Interviewer: What surface of the target does this binder cover?

Designer: The target is bacterial molybdopterin-guanine dinucleotide biosynthesis protein A, and the patch is made of loops, neighbouring strands and a little helix, with a mix of charged, polar and hydrophobic side chains. The binder is an antibody Fv. All structures and changes in binding here are predicted, not measured.

Interviewer: The target sequence is: MHRDVVQVTTVDGFKLHLRFQDGAEGEVDCSSLLSFKGVFAPLKDPAEFAKVRVNPELGTICWPNGADICPDVLYSRVTGAPLPGTH

The starting design is: VH: EVQLVQSGAEVKKPGASVKVSCKASGYTFSTGSTHWVRQAPGQGLEWIGGIIISYDRTKYRQKFQGRVTMTADTSTSTVYMELSSLRSEDTAVYYCARLYDFFSGGQWIFIIDVWGQGTLVTVSS VL: DVQVTQSPSSLSASVGDRVTITCRSSQSIDDSDVYSSLSWYLHKPGKAPQLLIYEISSRASGVPDRFSGSGSGTDFTLTISSLQPEDFATYYCMQRLLRTRTFGQGTKVEIK

How do we tell the residues apart?

Designer: Binder residues are labelled heavy or light, and numbered sequentially along each chain rather than by an antibody scheme.

Interviewer: Would heavy W108R be worth keeping?

Designer: Not especially; predicted binding barely changes. The mutation replaces a large aromatic ring in CDR-H3 with a positive charge. Neither the starting design nor the mutant can be placed reliably on the target, so there are no contacts to compare. The start remains the running best.

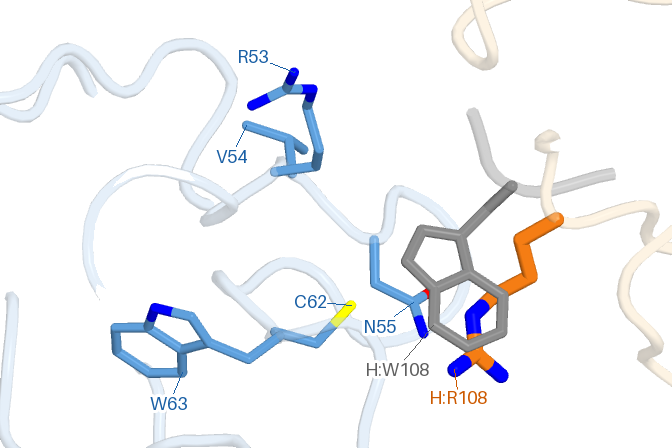
Heavy W108R is shown with the old side chain in gray, the new one in orange, and target R53, V54, N55, C62 and W63 in blue. Only one of the repeated predictions is pictured each time, with dashes for its possible hydrogen bonds; the description keeps to bonds found in a majority of the models.

Interviewer: Good or bad for binding: light R96Q?

Designer: Neither, by prediction. Glutamine keeps this CDR-L3 position polar while removing its charge. How the antibody sits is still uncertain, and light R96 stays.

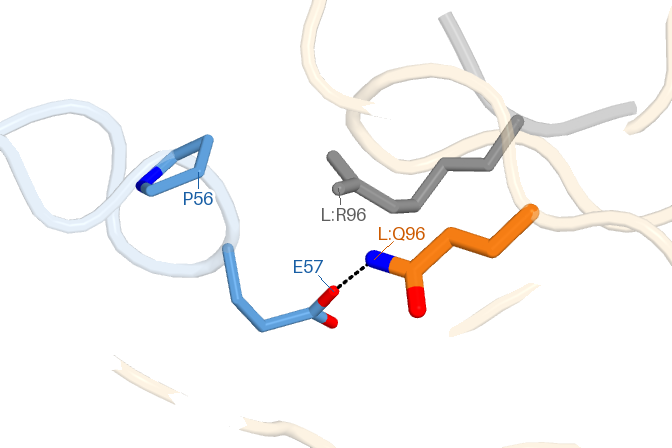
Light R96Q is shown with target P56 and E57.

Interviewer: What is the expected outcome of heavy T58M?

Designer: Probably unchanged binding. A short, hydroxyl-bearing side chain in CDR-H2 becomes longer and more hydrophobic, with no dependable binding geometry before or after. The mutation is not carried forward.

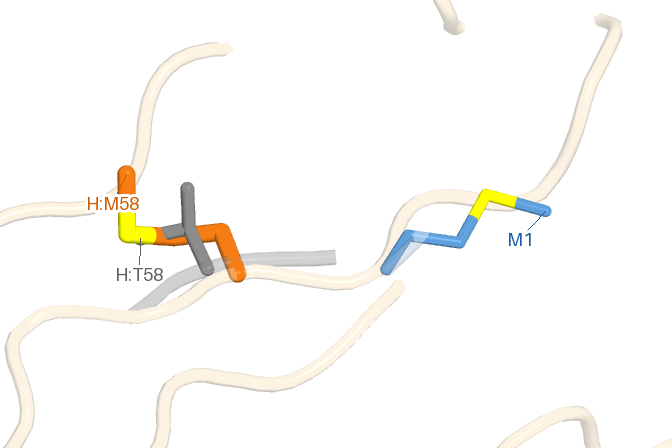
Heavy T58M is shown with target M1.

Interviewer: Does the heavy Y55R mutant bind more tightly than the running best?

Designer: No, computed binding is essentially unchanged, so this CDR-H2 tyrosine stays. With the docking unresolved for both, the tie says little about what the ring could do in a well-seated antibody.

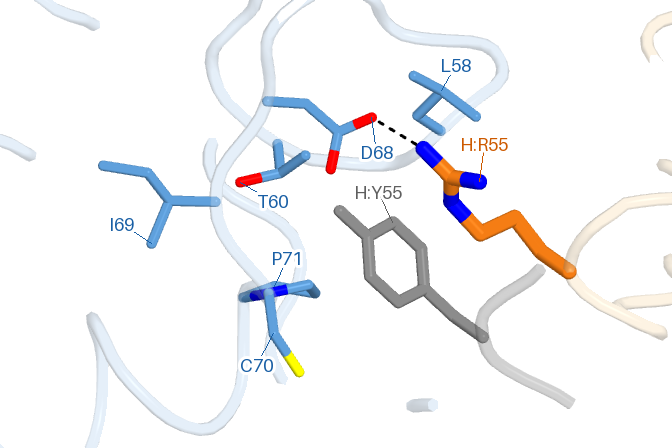
Heavy Y55R is shown with target L58, T60, D68, I69, C70 and P71.

Interviewer: Is the light R101Q mutant a stronger binder?

Designer: No, it is predicted to be weaker, and the arginine is retained. Positive charge or reach may matter at this CDR-L3 position, but neither model is certain enough to identify a lost contact.

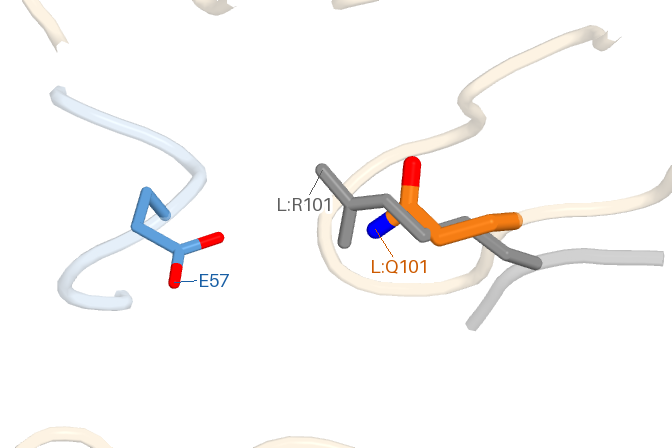
Light R101Q is shown with target E57.

Interviewer: Give me a call on heavy Q107R: keep, cut, or indifferent?

Designer: Indifferent; modelled binding is flat. Adding a positive charge here in CDR-H3 leaves the antibody's placement in doubt, and the running best is unchanged.

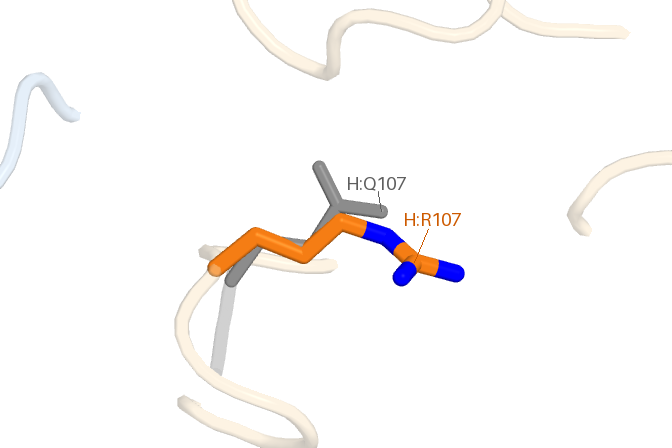
Heavy Q107R is shown with no target residue close enough to draw.

Interviewer: If heavy T58I were adopted, would it help?

Designer: Not especially; predicted binding hardly moves. The isoleucine makes no consistent contact with the target. Neither hydrophobic replacement has helped at this CDR-H2 position, so threonine stays.

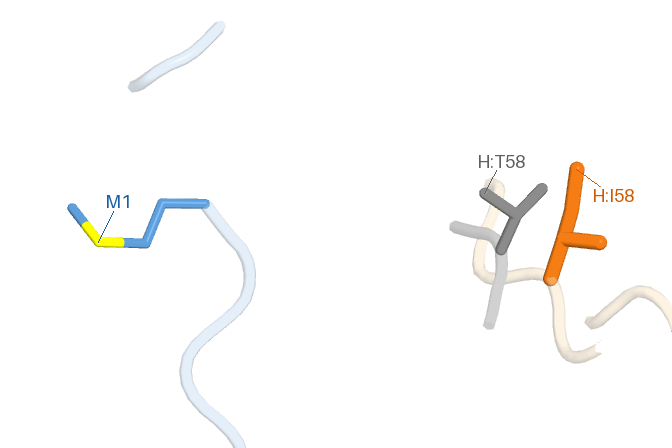
Heavy T58I is shown with target M1.

Interviewer: Is light V34I good or bad for binding?

Designer: Neither good nor bad in the prediction. It adds a carbon to a branched hydrophobic side chain in CDR-L1, and both complexes are too uncertain to interpret. The start is still the running best.

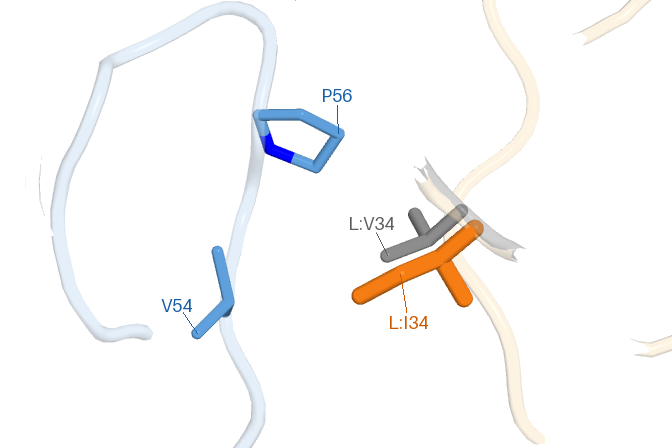
Light V34I is shown with target V54 and P56.

Interviewer: What should we expect from heavy L99V?

Designer: Probably improved binding, according to the model, and this mutant becomes the running best. With leucine at this CDR-H3 position there is no reliable arrangement; with valine, the side chain rests against target E57. The shorter residue may leave room for that target loop to settle in, though there are no trustworthy earlier contacts to check that against.

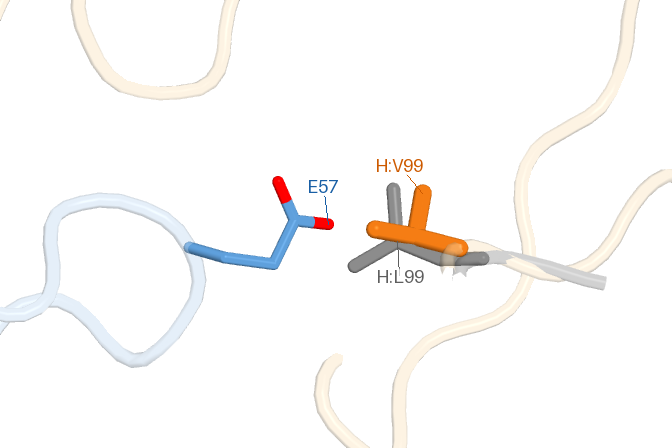
Heavy L99V is shown with target E57.

Interviewer: Does adding heavy S33V give tighter binding than the running best?

Designer: Yes, it is predicted to bind more tightly, and it is carried forward. The CDR-H1 serine both hydrogen-bonds to target E57 and lies against it. Valine gives up the hydrogen bond and keeps the packing. Glutamate has a hydrocarbon stem below its charged tip, so a compact nonpolar neighbour may suit it better here than a hydroxyl.

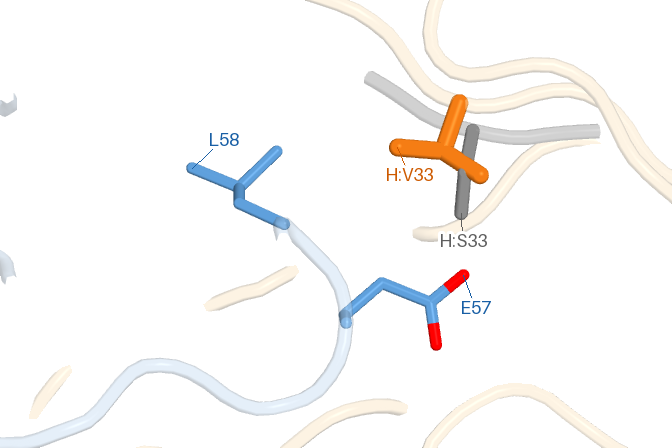
Heavy S33V is shown with target E57 and L58.

Interviewer: Is the heavy S54K mutant a stronger binder?

Designer: Yes, stronger by prediction. Serine at this CDR-H2 position has no lasting contact with the target, whereas lysine forms a salt bridge with target D68. It plausibly supplies both the length and the charge needed to reach that carboxylate. The lysine joins the running best.

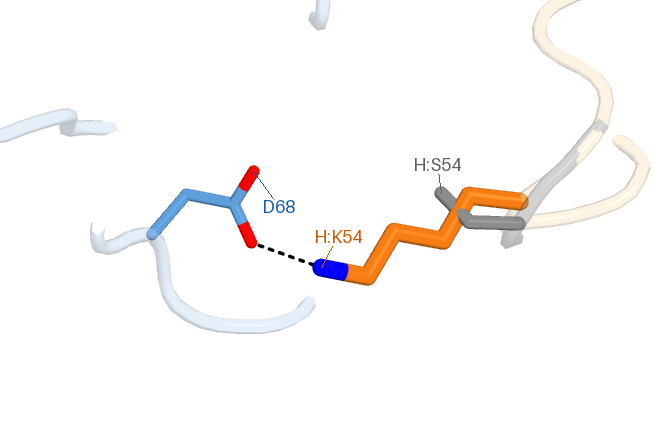
Heavy S54K is shown with target D68.

Interviewer: Keep, cut, or indifferent on heavy V33N?

Designer: Cut; computed binding worsens. Asparagine keeps valine's packing against target E57 and adds a hydrogen bond to it. Elsewhere, heavy I52 comes against target E57, and heavy R57 gains a hydrogen bond to the backbone of target R3. Those gains don't explain the decline. One possibility is that stripping water from a polar group here costs more than its hydrogen bond repays, which would also fit serine's result. Valine stays.

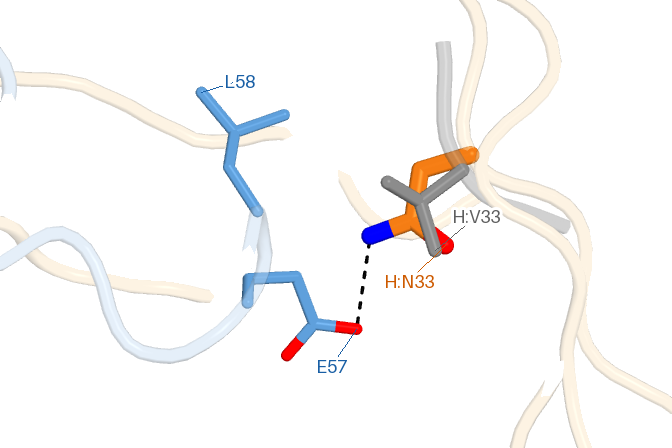
Heavy V33N is shown with target E57 and L58.

Interviewer: Would heavy D101M be worth adopting?

Designer: Yes, predicted binding improves, making this the running best. The CDR-H3 aspartate only grazes target N55, while methionine lies against target E57 and L58. A flexible hydrophobic chain suits the leucine and the glutamate's stem. Removing a negative charge near target E57 may also help, and this mutation can't separate the two effects.

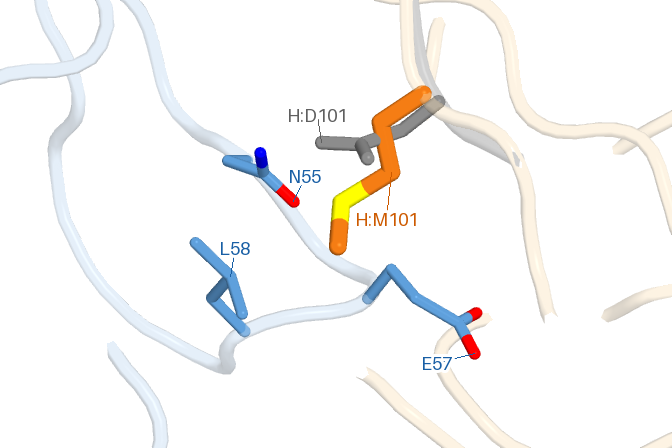
Heavy D101M is shown with target N55, E57 and L58.

Interviewer: Good or bad: heavy V33R?

Designer: Bad, with a large predicted loss, so valine stays again. Arginine touches target L58 as well as E57, but forms no salt bridge, and heavy M101 loses its contact with target E57. I infer that the long, charged side chain crowds its neighbour. Taken with serine and asparagine, it suggests that this position prefers something small and nonpolar, even beside an acid.

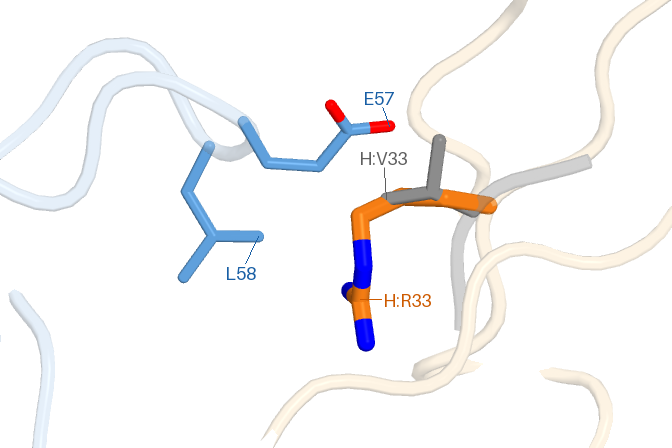
Heavy V33R is shown with target E57 and L58.

Interviewer: What is the expected outcome of light R99M?

Designer: Probably unchanged binding. The CDR-L3 arginine forms a salt bridge with target D4 and leans on target E57. Methionine loses that bridge and only brushes target P56 and E57, but light L98 gains packing against target P56. The gain may offset the loss. The running best keeps its arginine.

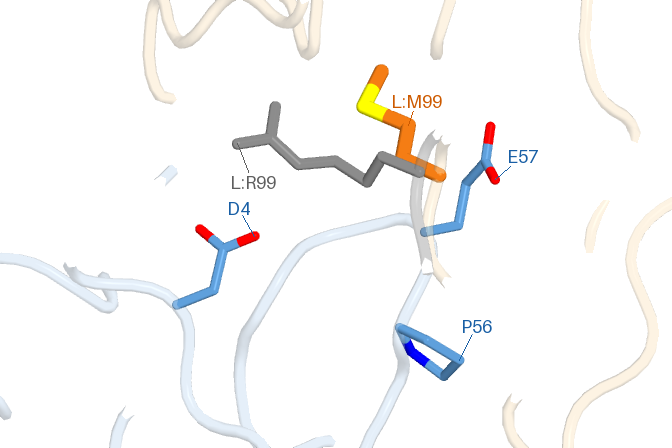
Light R99M is shown with target D4, P56 and E57.

Interviewer: Does the heavy F110N mutant bind more tightly than the running best?

Designer: Yes, modelled binding is tighter, and the mutation is kept. The CDR-H3 phenylalanine lies across target N55, P56 and E57. Asparagine retains the contact with target E57 and hydrogen-bonds to target N55. The effects also spread: heavy W108 gains a hydrogen bond to the backbone of target C62, light D33 gains a salt bridge with target R19, and light Y35 loses its hydrogen bond to the backbone of target V6. The smaller side chain may let the interface resettle, so the benefit need not come from its own bond alone.

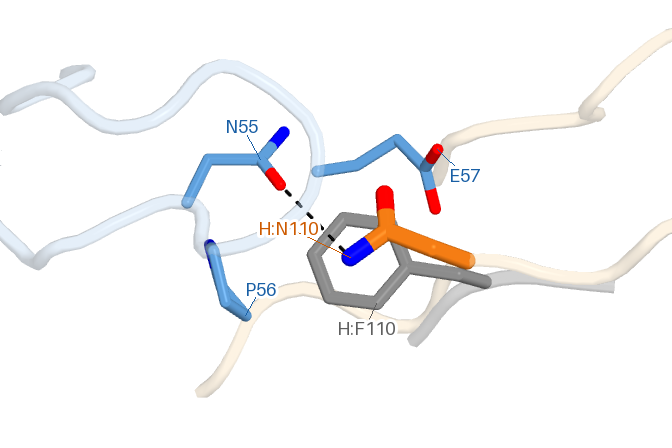
Heavy F110N is shown with target N55, P56 and E57.

Interviewer: Which design is best overall?

Designer: The one carrying heavy L99V, S33V, S54K, D101M and F110N, with the light chain unchanged. It is predicted to bind far better than the start, and its interface is modelled with confidence.

Its sequence is: VH: EVQLVQSGAEVKKPGASVKVSCKASGYTFSTGVTHWVRQAPGQGLEWIGGIIIKYDRTKYRQKFQGRVTMTADTSTSTVYMELSSLRSEDTAVYYCARVYMFFSGGQWINIIDVWGQGTLVTVSS VL: DVQVTQSPSSLSASVGDRVTITCRSSQSIDDSDVYSSLSWYLHKPGKAPQLLIYEISSRASGVPDRFSGSGSGTDFTLTISSLQPEDFATYYCMQRLLRTRTFGQGTKVEIK

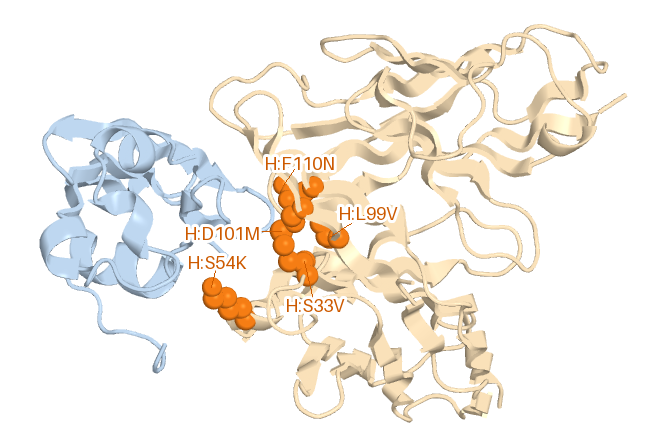
The whole final complex is shown with the target in pale blue, the binder in pale orange, and side chains that differ from the start as orange spheres.

Interviewer: What does this target want from a binder?

Designer: The predictions favor a close fit around the target loop from N55 to L58, especially E57. Compact valines at heavy 33 and 99 flank that glutamate, a flexible methionine at heavy 101 spans it and target L58, and a small amide at heavy 110 pairs with target N55. Target E57 also has polar partners: a hydrogen bond from heavy H35 and a salt bridge from light R101, which may explain why glutamine fares worse at light 101.

Around that centre, they favor complementary charges, with lysine at heavy 54 reaching target D68. The final model also pairs heavy R57 with target D4 and D72, and light D33 with target R19. Light R99 bridges to target D4, though methionine does about as well there. Aromatic rings cover the surrounding surface: heavy Y55 by target D68, C70 and P71, heavy F103 and W108 around target P64, and light Y35 on target V54 and P56. Their individual worth in this final arrangement is untested.

The predictions argue against polar or bulky residues at heavy 33, leucine at heavy 99, aspartate at heavy 101, phenylalanine at heavy 110, and giving up light R101. Near target E57, they favor a side chain that fits its space over one that merely offers another hydrogen bond or an opposite charge.